A binder for this site on a RelE/ParE family toxin, from a type II toxin-antitoxin system of Enterobacterales, faces a chemically mixed surface. Aromatic and aliphatic side chains, which favor burial, lie among charged groups that give up their water reluctantly unless offered a polar partner.

The target sequence is MSILSQHKRLMFDMYPGWIAMALRKKRKVAYPVRLLDEARKELFAFDAANRAEFIAAIDDFEQYGPAHVMVDTEKIEGDLYELKTQSPTHWLRGFYFHLQEGLYVITHIFAKKTNKTSKTNKETGLSRYKACKEAMTRVTAGKHKTSGK

The starting design, a minibinder of 92 residues, is WARYKLKKLLKLAEMLYKDPGLTVSEAVDGIAEILARIKAIMEAVPVSEESKEFYEKIVKAGGEIAEKGEGDPKDVLKAIQKLIKKILKEVQ

Computed backbone of the complex, before any changes:
């Protein structure tokens, strides 16, 4: 979906045709991102400006990937990473991990405006990551059963 | 906010400039993306008339590549880097 606001489109009244044509070309989604239901709820709870900014960061992630200069990431613990961006009012964060086959999953989305405990957010992201990996293991390998358990 | 966005755009311009396998089509696409994002920033924060004039020259040079195949995309990418650094000094 478009990540450009109506305000930004109205302010682009001086775009020459070659820029407009290049912008209309949609880049392919090379690094698909999915959100856990809990993370999607957190994103929709953002105000409109923060939500639009984080969606734009996801779009850049999907286009360029986590190693690209346009995508601001940081390792949190093990295989859990943090997608970082900011709006005019908040620092925005989303914990994610790389699921197999090039799919990335965001487990927790939150905003920081003042001094916040990152420990609580880290615990939330890790807990959801663990649950997601356990569920994916069952799907990928079928049901793994040990004898007599 | 503006400085955060400009620093990312500077890194993208540097990356494209350094890419030995960059095609002209990829360069035009990247240049267009960067110029659009710079324009949005320039409309949201005050920048000097000198920077606006420099932006316009870069847009013209990019158009000559995109429309006529005239010019070197790497020269345009270098000019973009200079423009971004100039704007960064202006917005503190």
């Amino acid at each position: 979906m478009s990540i450009l606001s109506q305000h930004k489109r109205l302010m682009f009244d001086m775009y020459p045709g070659w820029i407009a044509m290049a912008l209309r070309k949609k880049r392919k989604v090379a690094y698909p991102v999915r959100l856990l239901d809990e993370a999607r709820k957190e994103l929709f709870a953002f105000d409109a400006a923060n939500r639009a900014e984080f969606i734009a960061a996801i779009d850049d992630f999907e286009q360029y990937g986590p190693a690209h200069v346009m995508v601001d990431t940081e390792k949190i613990e093990g295989d859990l990473y943090e997608l970082k961006t900011q709006s005019p009012t908040h620092w925005l964060r989303g914990f994610y991990f790389h699921l197999q086959e090039g799919l990335y999953v965001i487990t927790h989305i939150f905003a920081k405006k003042t001094n916040k405990t990152s420990k609580t957010n880290k615990e939330t992201g890790l807990s959801r990551y663990k649950a997601c990996k356990e569920a994916m293991t069952r799907v990928t390998a079928g049901k793994h059963k040990t004898s007599g358990k | 906010w503006a400085r955060y966005k400009l620093k990312k755009l500077l890194k993208l311009a540097e990356m494209l400039y350094k890419d030995p396998g960059l095609t002209v089509s990829e360069a035009v696409d990247g240049i267009a993306e960067i110029l659009a994002r710079i324009k949005a920033i320039m409309e949201a924060v005050p920048v000097s008339e000198e920077s606006k004039e420099f932006y316009e020259k870069i847009v013209k040079a990019g158009g000559e590549i995109a429309e006529k195949g005239e010019g070197d995309p790497k020269d345009v990418l270098k000019a973009i880097q200079k423009l971004i650094k100039k704007i960064l000094k202006e917005v503190q």

All structures and binding outcomes here are a computer model's predictions, not measurements. At the start, the binder's helix 1 lies along target loops and a strand, while helices 2 and 3 gather around target W18. Each round makes one or more swaps in the template, the best design so far, and swaps carry forward only when predicted affinity increases.

The first round makes G63F in helix 3, where the glycine only grazes target W18. Predicted affinity is essentially unchanged. The new ring rests against W18, and helix 2 gains contact with target L23 and M70, but helix 1 loses some with H68 and V69. The gains and losses may cancel.

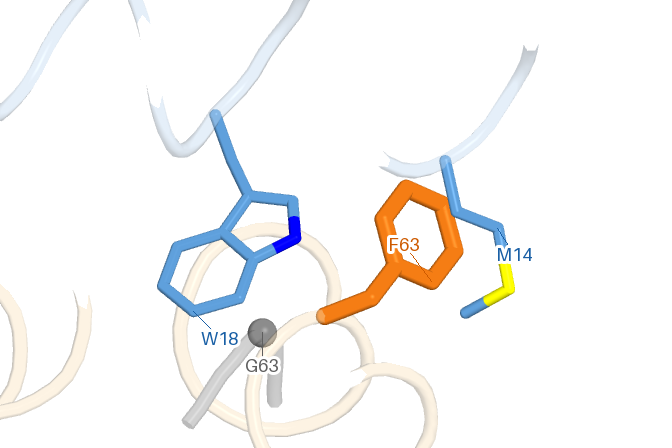
G63F beside target M14 and W18, with the old side chain gray, the new one orange and target residues blue. Throughout, dashed lines are the polar contacts of just the one model drawn; the discussion ignores those that don't recur across predictions.

Next comes Y4T/D29K/G30D. Binder Y4, in helix 1, hydrogen-bonds to the backbone of target K84 and lies against T85 and Q86. In helix 2, D29 forms a salt bridge with target K25, and G30 has no steady partner. Predicted affinity decreases, and the binder cannot be placed reliably. Lysine facing K25 could be repulsive, but no single swap can be blamed.

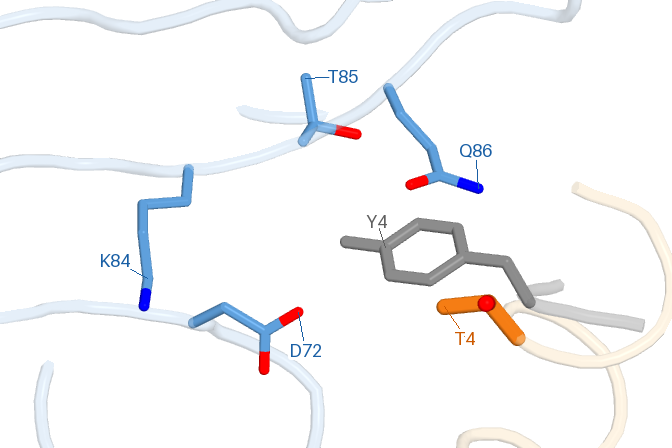
Y4T near target D72, K84, T85 and Q86.

Y4N/R37T/G63I replaces the same tyrosine, the helix 2 arginine that pairs with target D60, and the glycine near target W18. The result is a decrease in predicted affinity, with the binding geometry uncertain. Losing both the strand contact and a salt bridge is a plausible cause.

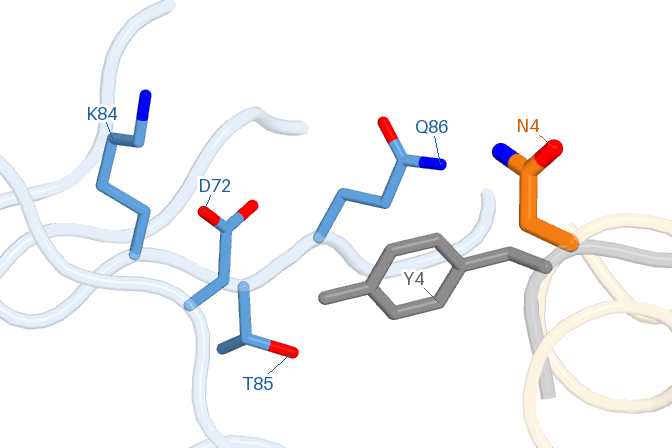
Y4N with target D72, K84, T85 and Q86.

Y4L alone exchanges the tyrosine on the target strand for an aliphatic side chain. Predicted affinity holds about level. Leucine merely brushes target Q86, while binder K8 gains a salt bridge to target D72 and binder R37 reaches target M70. These may compensate, so the tyrosine appears replaceable.

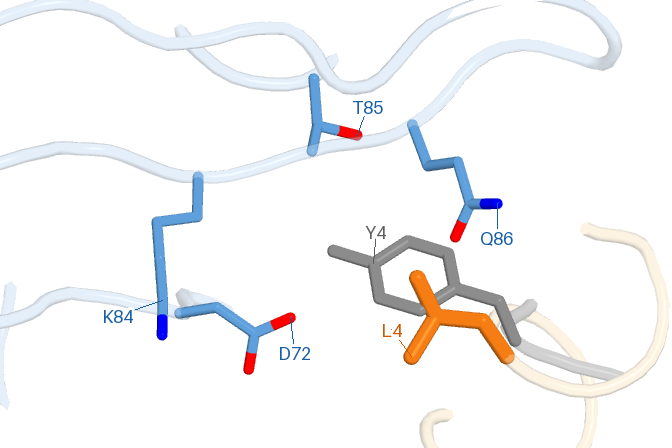
Y4L beside target D72, K84, T85 and Q86.

In helix 2, K39W replaces a lysine lying against target M14 and Y15. There is little change in predicted affinity. Tryptophan keeps Y15 and trades M14 for target F12, apparently an even exchange.

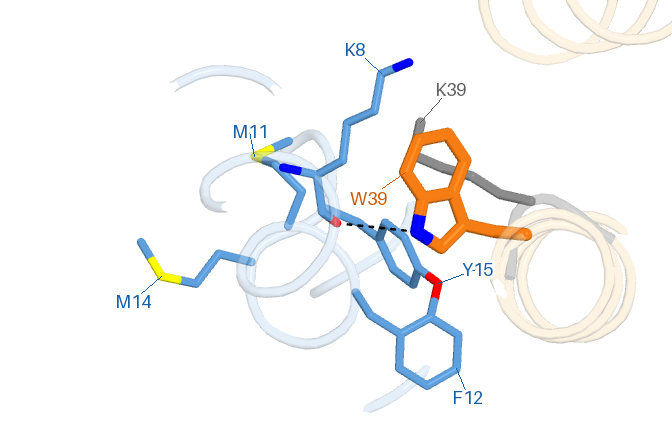
K39W near target F12, M14 and Y15.

L12F alters a helix 1 leucine that touches target M70. Predicted affinity increases, and this design becomes the template. Phenylalanine retains M70 and extends to target Y64, H68 and V69, while binder R37 also meets M70. The broad ring probably covers a patch that leucine only partly fills.

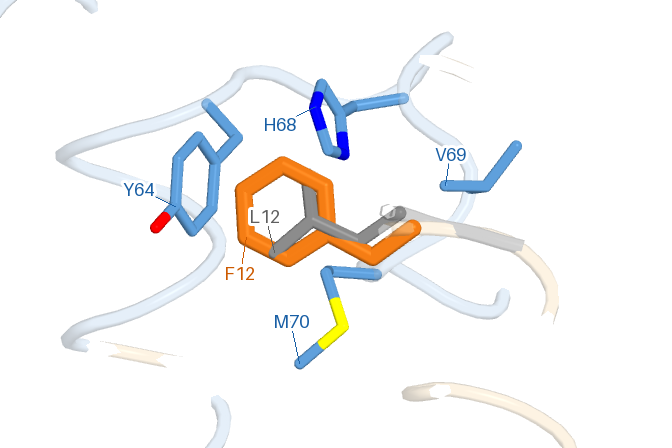
L12F among target Y64, H68, V69 and M70.

One helical turn away, K8W replaces a lysine that lies along target M70 and hydrogen-bonds to its backbone. Predicted affinity decreases sharply, and no dependable model of the complex emerges. A rigid indole presumably cannot imitate a slender chain that delivers an amine to a backbone carbonyl.

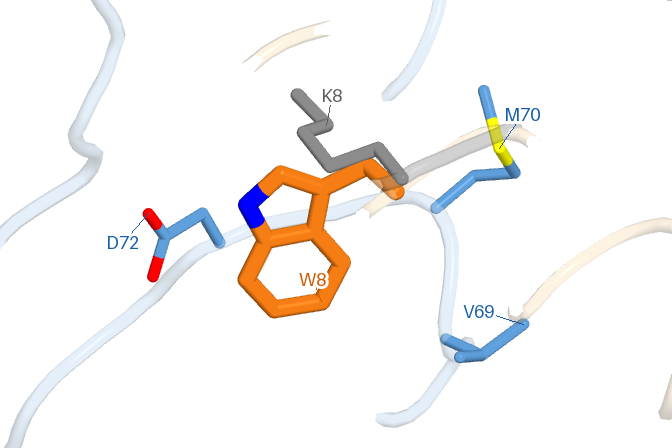
K8W beside target V69, M70 and D72.

K5E/V28M/D29K changes binder K5 and D29, salt-bridged to target E53 and K25 respectively, along with V28, which contacts target W18. A large decrease in predicted affinity follows. The new contacts are uncertain, but both charge reversals would set like charges face to face in the earlier arrangement. The methionine's share is unknown.

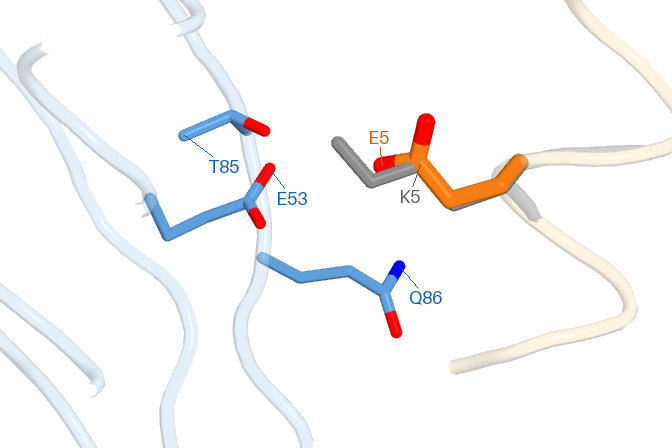
K5E near target E53, T85 and Q86, with the variant overlaid on the earlier design's pose.

At the binder's N terminus, W1M replaces a tryptophan resting on target S87 and P88. Predicted affinity increases greatly, and the swap joins L12F in the template. Methionine keeps both loop contacts and adds target E53. Its flexibility may allow a closer fit, although the added contact seems modest for so large a gain.

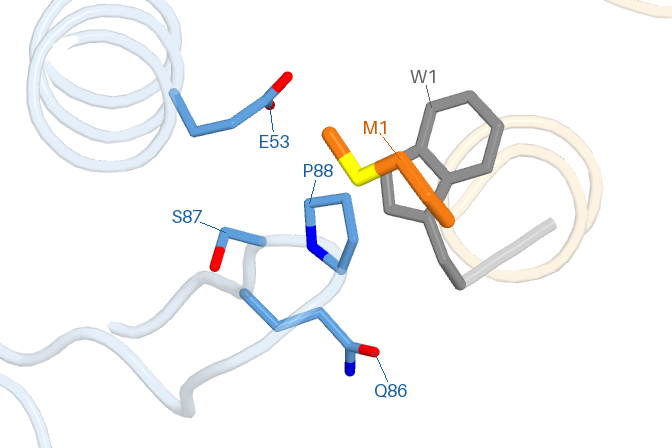
W1M with target E53, Q86, S87 and P88.

E33V concerns a helix 2 glutamate in marginal contact with target L23 and Y64. Predicted affinity stays much the same. Valine only skims these residues and target R27, and binder R37 leaves target M70. Neither side chain seems engaged enough here to matter.

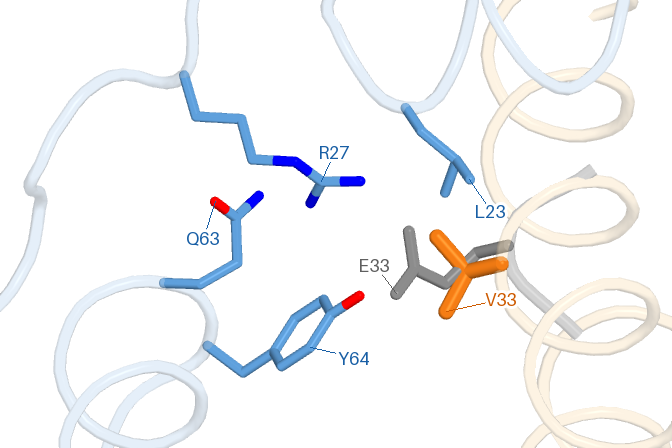
E33V near target L23, R27, Q63 and Y64.

In Y4E/A32M/L35A, the outgoing tyrosine touches target T85 and Q86, while in helix 2 the alanine touches target I19 and the leucine both W18 and I19. Predicted affinity decreases steeply. Glutamate scarcely reaches Q86, methionine lies against W18, and the new alanine has no steady partner. Disturbed nonpolar packing is a likely contributor, though the swaps cannot be separated.

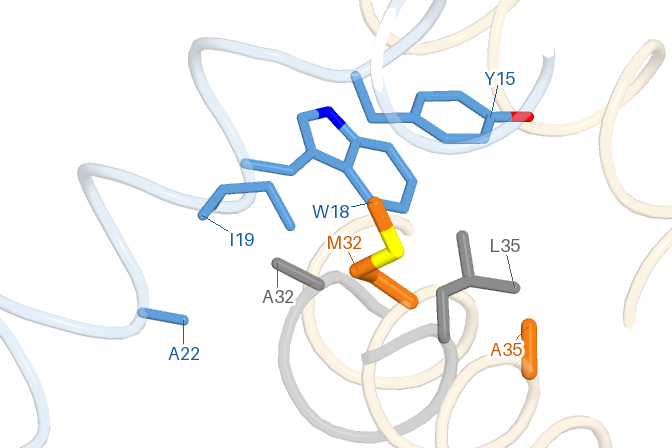
A32M/L35A beside target Y15, W18, I19 and A22.

G30K/E43L/I58V changes positions in helices 2 and 3 that lack steady target contact. An increase in predicted affinity brings all three into the template. The lysine grazes target Q63 and Y64, and the other two remain unengaged. Binder E33 now hydrogen-bonds to target Y64 but also approaches the like charge of target D60. These contacts do not clearly explain the gain.

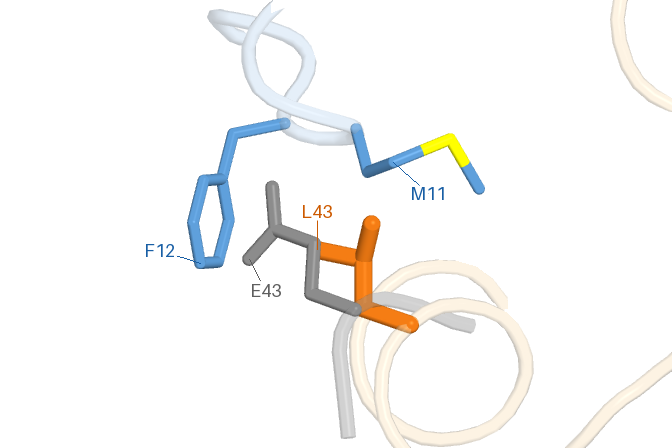
E43L with target M11 and F12.

M15L replaces a helix 1 methionine lying on target H68 and V69. Predicted affinity hardly moves, so methionine stays. Leucine touches both more lightly, suggesting that close packing at this position adds little.

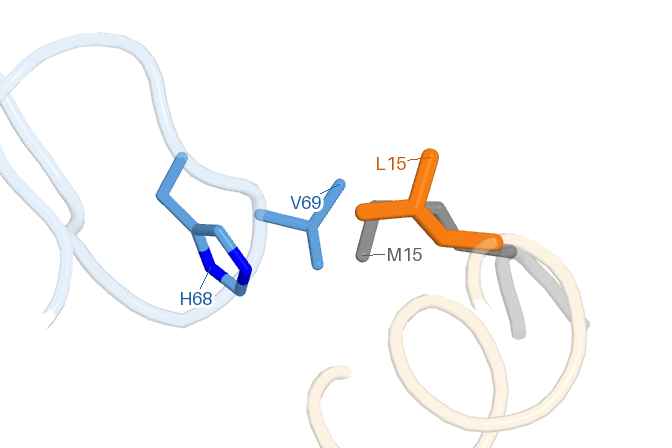
M15L beside target H68 and V69.

G62W puts tryptophan in place of a helix 3 glycine that just brushes target W18. Predicted affinity decreases markedly. The indole finds no steady partner and the binder shifts, loosening M1 from target E53, V28 from target W18 and D29 from target K25. The added bulk probably cannot be housed without disturbing the helices.

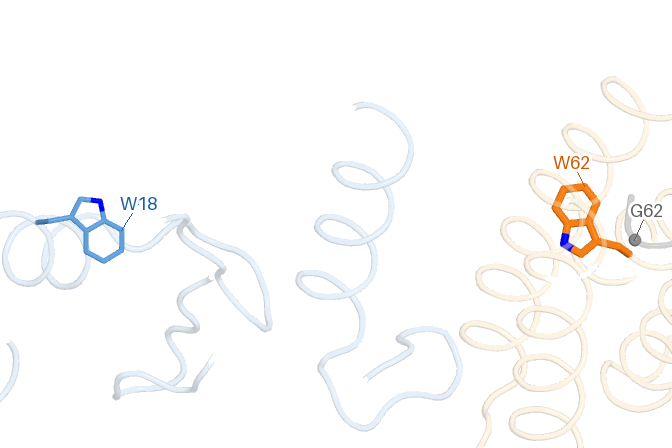
G62W near target W18.

D29W exchanges the aspartate that both packs against target K25 and pairs with its charge. Here predicted affinity decreases. Tryptophan still lies against K25 but cannot form the salt bridge, which suggests that charge is what this position contributes.

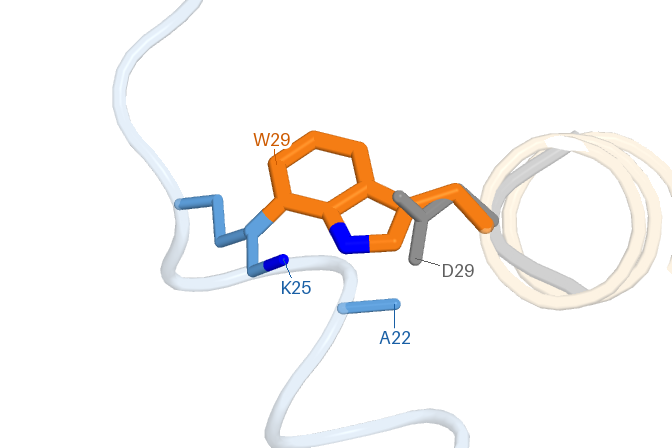
D29W with target A22 and K25.

F12E/M15R/L43M alters the binder's ring on target Y64, H68, V69 and M70, its neighbor on H68 and V69, and an unengaged leucine. The combination decreases predicted affinity. Glutamate hydrogen-bonds to H68 and keeps V69 and M70 but loses Y64, arginine makes only glancing contact, and position 43 stays unengaged. The hydrogen bond may not repay the cost of bringing charges onto a largely nonpolar patch.

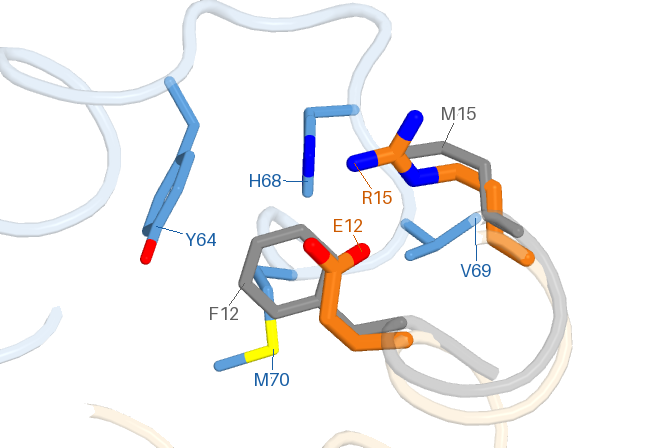
F12E/M15R among target Y64, H68, V69 and M70.

A32V adds two methyl groups to the alanine seated against target W18 and I19. Predicted affinity decreases by a wide margin. Valine reaches target A22 and L23 as well, and binder V59 meets W18, but binder V28 and D29 lose their packing on W18 and K25. The branched side chain may act as a wedge, gaining contacts at its neighbors' expense.

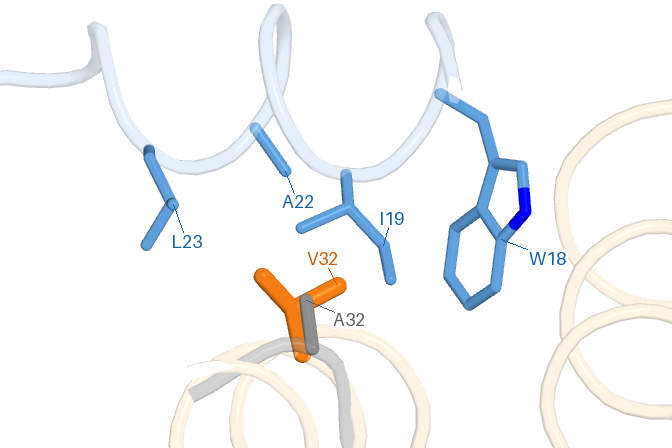
A32V beside target W18, I19, A22 and L23.

L35D introduces a carboxylate where leucine covers target W18 and I19. Predicted affinity decreases. Aspartate hardly reaches either, probably being too short and too strongly hydrated for this nonpolar surface.

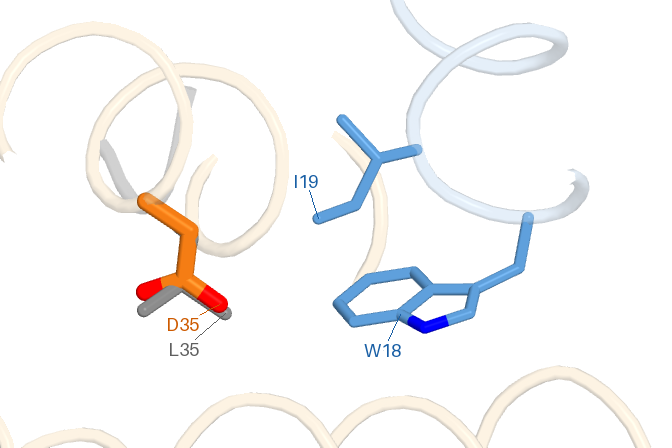
L35D near target W18 and I19.

The best design overall carries W1M/L12F/G30K/E43L/I58V. Its predicted affinity is far above that of the start, and its interface is modelled with confidence.

Its sequence is MARYKLKKLLKFAEMLYKDPGLTVSEAVDKIAEILARIKAIMLAVPVSEESKEFYEKVVKAGGEIAEKGEGDPKDVLKAIQKLIKKILKEVQ

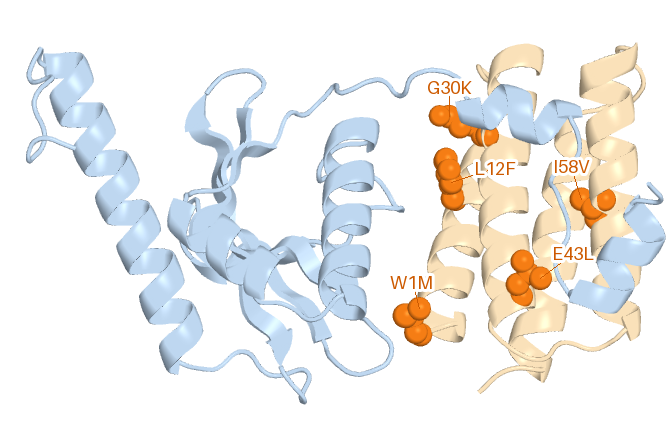
The final complex, with the target pale blue, the binder pale orange and side chains that differ from the start as orange spheres.

For this target, the predictions favor closely fitted nonpolar side chains flanked by complementary charges. The clearest preferences are for an aromatic ring at binder position 12, against target Y64 and the H68 to M70 loop, and a flexible methionine at position 1, between target E53, S87 and P88. Position 8 favors lysine over tryptophan beside the backbone of target M70. Around target W18 and I19, the preferred binder has leucine at 35 and stays small at 32 and 62. An acid at 29 suits target K25. Basic residues at 5 and 37 match target E53 and D60, though support for these comes only from combined swaps.

Binder positions 4, 15, 33, 39 and 63 each tolerate a swap without predicted benefit. The changes to avoid, by these predictions, are added bulk at 32 or 62, charge on the nonpolar patches, and loss or reversal of the flanking salt bridges.